# Editing a nanobody against a STAS domain protein

The target was a STAS domain-containing protein from Streptacidiphilus.

Target sequence: MNHDQDRDRLSAPHSPGAGQPGTCTCETPPGGVLLYRLRGDHLGSIDFDKPLDGFRAVLVDFTDAGFFGSTALDALLGLRLDAQENGLPVHISAPPPLAARVLQLTGADTLFPRHASLDEALSALT

Starting nanobody, numbered sequentially along the chain: EVQLVESGGGLVQPGGSLRLSCAASGFTISSAVMAWFRQAPGKEREFVAESWTDGETGYGASVVGRFTMSRDDSKNTVYLQMNSLRAEDTAVYYCAALVFVGPYRFRDYWGQGTLVTVSS

The predicted pose of the binder on its target:
């Protein structure tokens, strides 16, 4: 119904968070999911610093993310290793073109179950 | 040794145009993701444009429709054509290369930057 949102993708792919400062916030929605929300360009590392005990899964949401650099990828891979030691899967949602291409070309996309949207990911994990 | 050298920056009036160049050595740009970033005084470095190995390009929301990135493989050089410049485009512009070095790994290389000033 909303024509303006459908037309946002009229031309070449772009990342909604591109050109914005990088942030990472943490939420705990119902269902035992530890949710990290990424926004903006991540040129440096990301602090995935919440204790993992008490959760069933970790979800990293890229809906509003932009560029995803090599140190940010290292942080994501470190989170996966930490979660694996605690028996938790790490899922990702809504990687925009910049992040998705980094994940694809490095092969890291094969390490994380991927969902098209945050809502889809939360539904799958609960 | 990988090096990226930007050039073409300068002073331009609002509405004007500039073309930035980034000459690469130590690797072949045809096998790398090439990008432009910028940093305005007091702000964090922000993404401007990228050119992927498969010919796809991408742009930051604030520059889409005004800036165009291109490659010249014979000169191992990438360009940023900047049109309809605004005061907010004032920044040091950096060239970057993402060079894939194995499974799950790449290296980011950065140039020293070239200053663009948009002022009346």

All structures and binding outcomes here were computed rather than measured.

## L to D at position 98, Y to I at position 104

The first variant made two CDR3 edits, L to D at position 98 and Y to I at position 104. Predicted affinity was far lower than for the starting design, which remained the reference.

Binder L98 had rested against target F67. Binder Y104 had formed a backbone-to-backbone hydrogen bond with target T106 and touched G107, A108 and L111. The variant could not be placed reliably on the target. Burying a charge beside phenylalanine may have been costly, but neither edit was isolated.

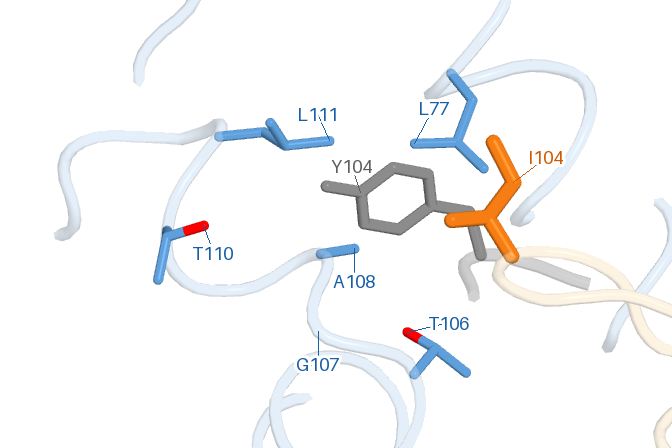
Y to I at position 104, with the old side chain gray, the new one orange and target residues, including T106, A108 and L111, blue. The close-ups each come from a single predicted structure, whose polar contacts are dashed; a bond that most other predictions lack is treated as absent in the text.

## T to S at position 57

Changing T to S at position 57, in CDR2, left predicted affinity about the same, and the reference stood. Threonine had only grazed target A12, and serine made no lasting contact, so the missing methyl group apparently mattered little. Binder W52 also lost its contact with target V102.

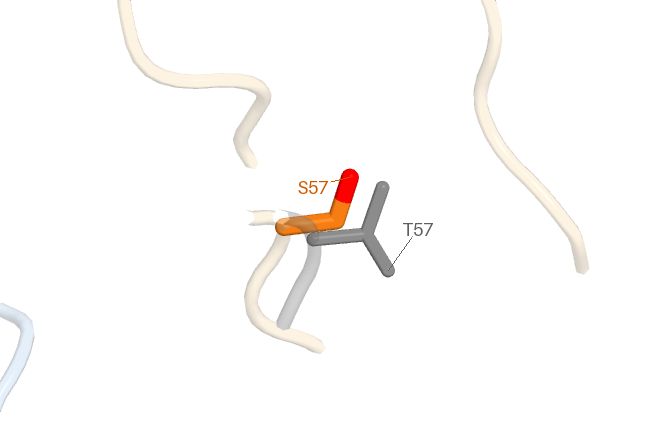
T to S at position 57, with no target residue near enough to draw.

## S to T at position 31, E to D at position 56

Pairing S to T at position 31 in CDR1 with E to D at position 56 in CDR2 brought no clear predicted change, and neither was kept. Position 31 had no stable target contact with either residue. At 56, the shorter aspartate still formed the salt bridge to target R101.

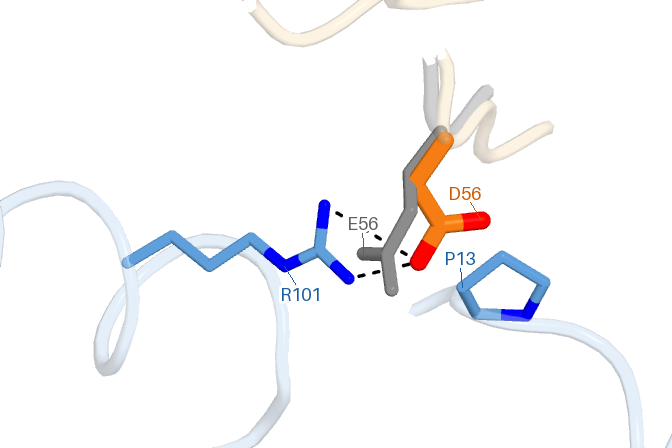
E to D at position 56, with target P13 and R101.

## Y to S at position 104, F to Y at position 106

With Y to S at position 104 and F to Y at position 106, both in CDR3, the nanobody was predicted to bind worse. The reference was unchanged.

Binder F106 had nestled among target G69, S70, L73, V102 and T106. The variant added a hydroxyl to that ring while removing the ring at 104. Its modelled placement was too uncertain to show which mattered.

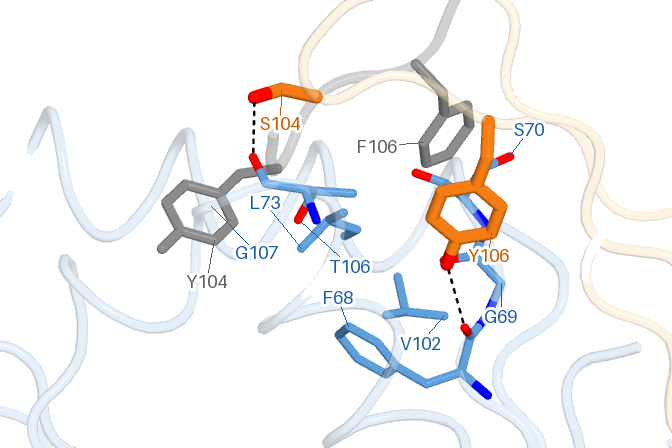
Y to S at position 104 and F to Y at position 106, near target S70, L73, V102 and T106.

## Y to M at position 104

On its own, Y to M at position 104 gave a predicted loss and was dropped. No dependable binding arrangement emerged. Methionine is hydrophobic but flexible, so the result suggests that the surface around target G107, A108 and L111 prefers a flat ring.

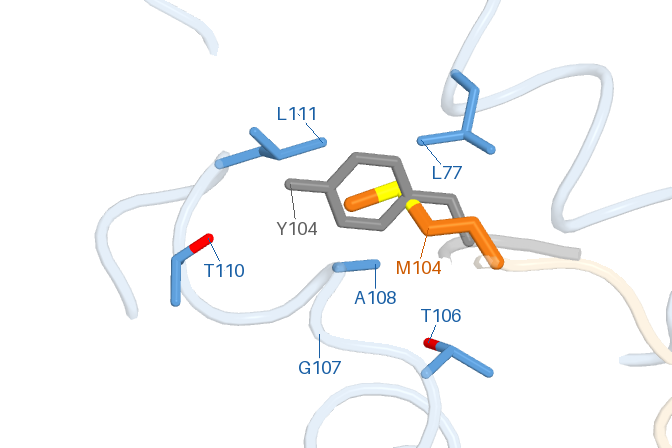
Y to M at position 104, beside target G107, A108 and L111.

## Y to H at position 59, Y to D at position 104

Predicted affinity was far lower after Y to H at position 59 in CDR2 and Y to D at position 104, so both were discarded.

Binder Y59 had only brushed target H14, whereas aspartate at 104 replaced a well-packed ring with a charge. That makes 104 the likelier cause, though paired edits and an unreliable model leave this an inference.

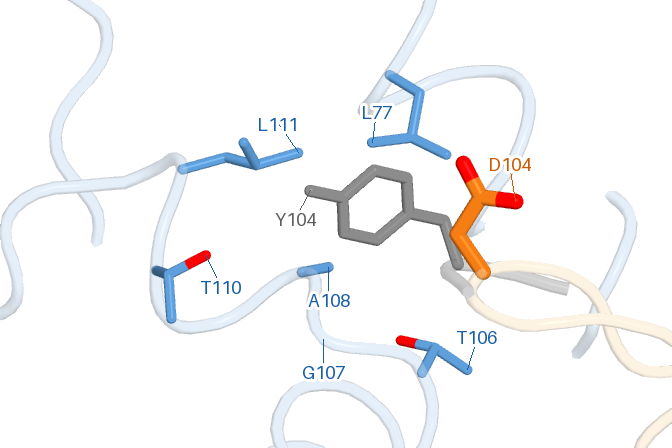
Y to D at position 104, beside target T106, A108 and L111.

## E to S at position 56

The variant with E to S at position 56 was predicted to bind about as well as the reference and did not replace it. The salt bridge to target R101 became a hydrogen bond, and binder R105 gained a salt bridge to target D74. Either the charge at 56 was dispensable or the new pairing compensated.

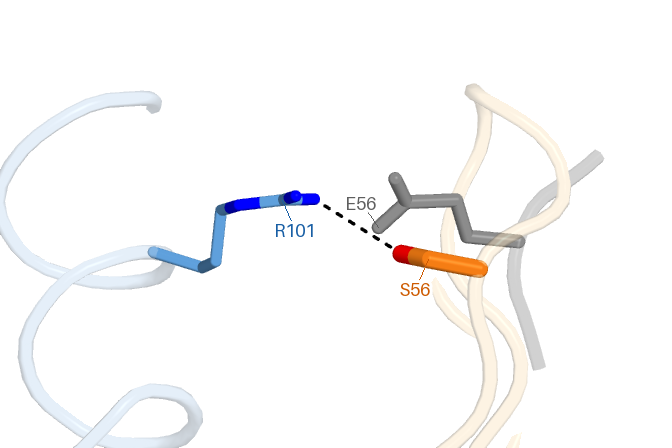
E to S at position 56, with target R101.

## F to L at position 100, F to G at position 106

Two CDR3 edits, F to L at position 100 and F to G at position 106, left predicted affinity roughly level and were not adopted.

Leucine kept the contacts with target L105 and T106, while glycine only skimmed S70 and T106. The nanobody shifted: its L98 moved from target F67 to V102 and L105, its W52 let go of those two residues, and its R105 formed a salt bridge with target D74. This rearrangement may have offset the missing ring at 106.

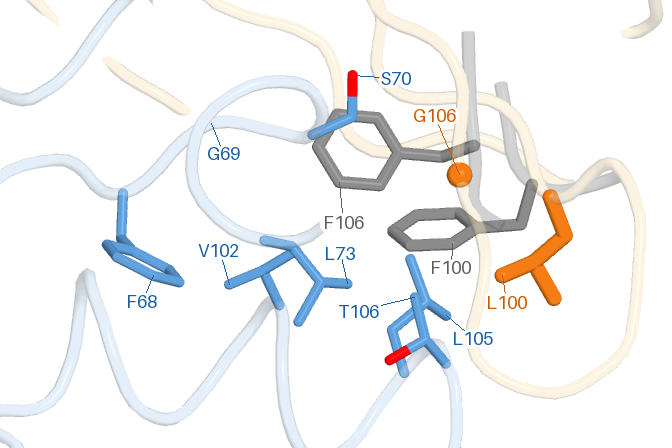
F to L at position 100 and F to G at position 106, with target S70, L73, L105 and T106.

## W to F at position 52, T to E at position 53

In CDR2, W to F at position 52 and T to E at position 53 produced a predicted gain. This variant became the reference.

Tryptophan had lain against target R101, V102 and L105, while the smaller phenylalanine met target P97, L98 and R101. Position 53, previously without a stable contact, now formed a salt bridge with R101 and touched L105. As the nanobody shifted, its framework gained a contact through E44 and lost some through R45 and F47. Another acid near the positive arginine plausibly helped, but the edits were not tested separately.

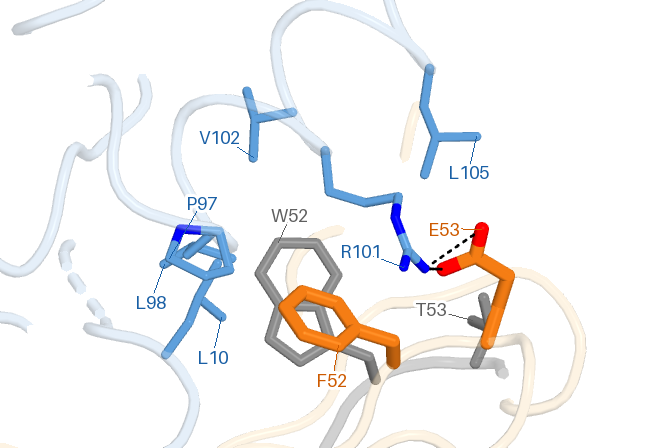
W to F at position 52 and T to E at position 53, with target P97, L98, R101 and L105.

## E to Q at position 53, R to Y at position 105

Little changed in predicted affinity with E to Q at position 53 and R to Y at position 105 in CDR3, and the reference held.

Glutamine lost the salt bridge to target R101, while binder position 105 only grazed target T106 either way. The nanobody moved again, gaining contacts through its F47 and E50 and losing others through E44 and F52. The bridge from 53 therefore seemed replaceable.

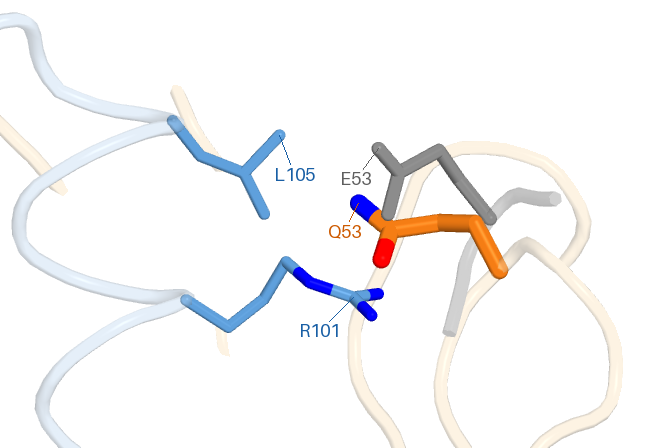
E to Q at position 53, with target R101 and L105.

## V to I at position 33, E to D at position 56

Combining V to I at position 33 in CDR1 with E to D at position 56 gave higher predicted affinity, and both were carried forward.

Valine had scarcely reached the target, but isoleucine, one carbon larger, pressed against target L98 and R101. In the shifted complex, binder D56 had no stable contact, E53 packed more closely on target R101, and binder E44 left target P21. Better filling at 33 is a reasonable explanation, since position 56 lost its salt bridge, although no variant isolated it.

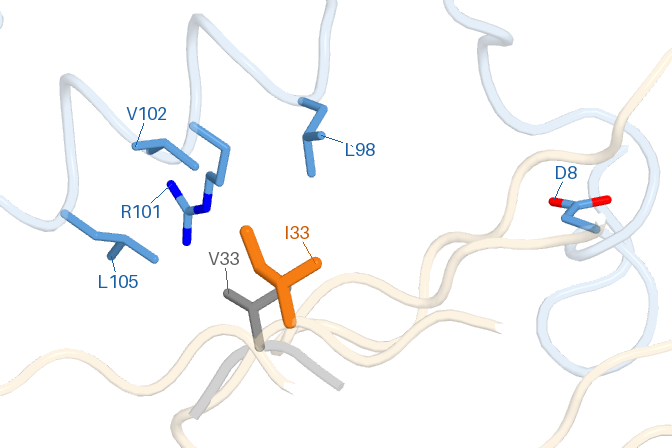
V to I at position 33, with target L98, R101 and L105.

## Y to F at position 104, R to K at position 107

The CDR3 edits Y to F at position 104 and R to K at position 107 were predicted to be about neutral and were not retained.

Phenylalanine preserved the backbone hydrogen bond to target T106 and the packing against G107, A108 and L111. Set beside the methionine result, this suggests that the ring mattered and its hydroxyl did not. Binder position 107 stayed at the fringe of target S70.

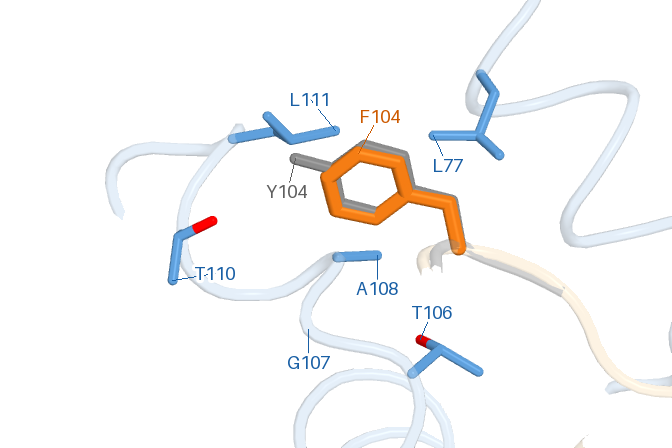
Y to F at position 104, beside target T106, G107, A108 and L111.

## D to E at position 108

With the single CDR3 edit D to E at position 108, the nanobody was predicted to bind better and became the reference.

Both acids formed hydrogen bonds to the backbone and side chain of target S70, and glutamate lost some packing there. Its extra length might allow more relaxed geometry, but the contacts alone do not explain the gain.

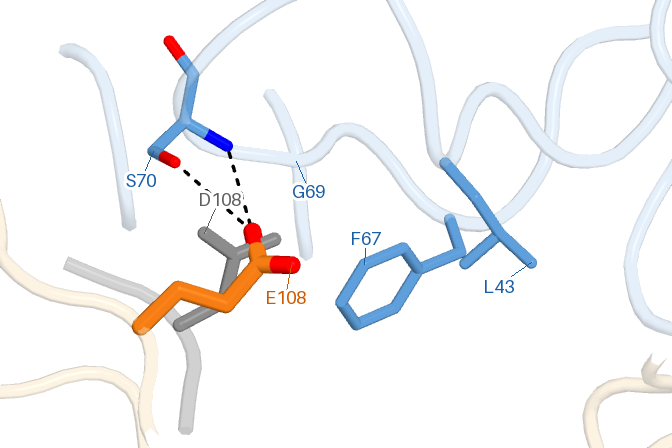
D to E at position 108, with target F67, G69 and S70.

## D to Q at position 56, L to Y at position 98

A large predicted loss followed D to Q at position 56 and L to Y at position 98. Neither was kept.

Glutamine lightly touched target R101. Tyrosine still met target F67, as leucine had, but binder W110 lost its contact with target L43. Because position 56 had tolerated other edits, crowding by the larger residue at 98 is the more plausible cause, though unproven.

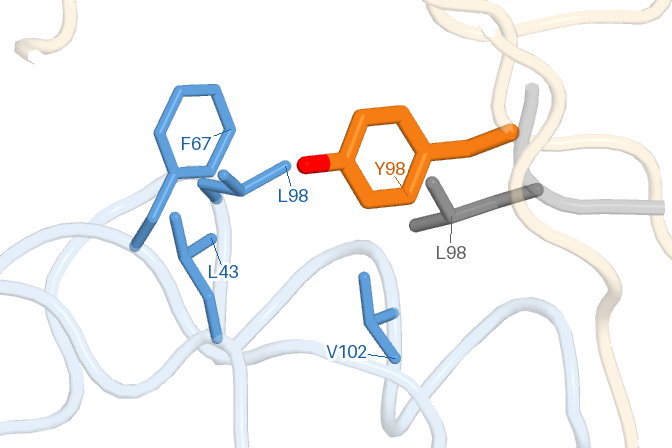
L to Y at binder position 98, with target L43, F67, L98 and V102.

## D to Q at position 54, F to H at position 106

The variant with D to Q at position 54 in CDR2 and F to H at position 106 was predicted to bind far worse and was set aside.

Glutamine still touched target R101 but lost the salt bridge. Histidine gained a hydrogen bond to the backbone of target S70 while giving up G69 and V102. Binder I33, E53 and E108 each lost a contact too. The missing charge, a polar ring in a largely nonpolar site, or both could be responsible.

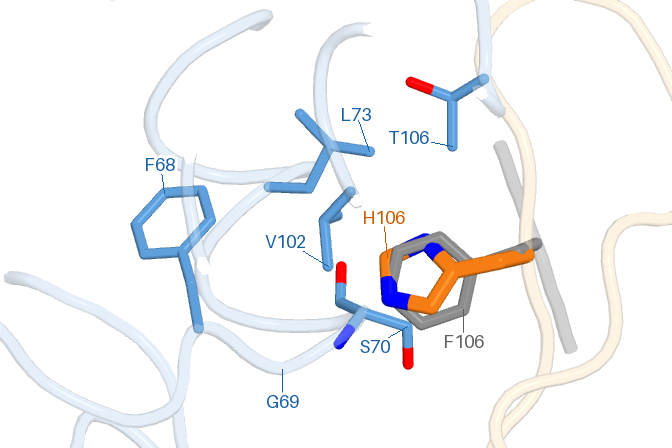
F to H at position 106, with target G69, S70, L73 and V102.

## What this target wants from a binder

The best design carried V to I at position 33, W to F at position 52, T to E at position 53, E to D at position 56 and D to E at position 108. Its predicted affinity was far higher than the starting design's, and its interface was modelled with confidence.

Final sequence: EVQLVESGGGLVQPGGSLRLSCAASGFTISSAIMAWFRQAPGKEREFVAESFEDGDTGYGASVVGRFTMSRDDSKNTVYLQMNSLRAEDTAVYYCAALVFVGPYRFREYWGQGTLVTVSS

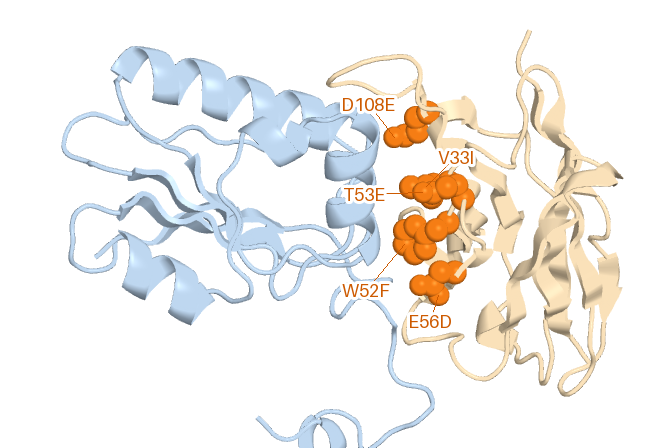
The final complex, with the target pale blue, the binder pale orange and the changed side chains as orange spheres.

The predictions favored surrounding target R101 with packing from binder I33 and F52 and acids at 53 and 54, although the charge at 53 appeared replaceable and position 56 was permissive. For hydrogen bonding to target S70, they preferred glutamate over aspartate at binder position 108.

Elsewhere they favored hydrophobic side chains: binder L98 and framework F37 and F47 against target F67, and a tyrosine or phenylalanine ring at binder 104 against target G107, A108 and L111. Binder F100 and F106 covered the area around target V102 and T106, though smaller residues were tolerated together when the nanobody shifted.

The predictions argued against nonaromatic residues at 104. With less certainty, because the edits came in pairs, they also disfavored charged or bulkier residues at binder 98, and histidine at 106 combined with loss of the acid at 54.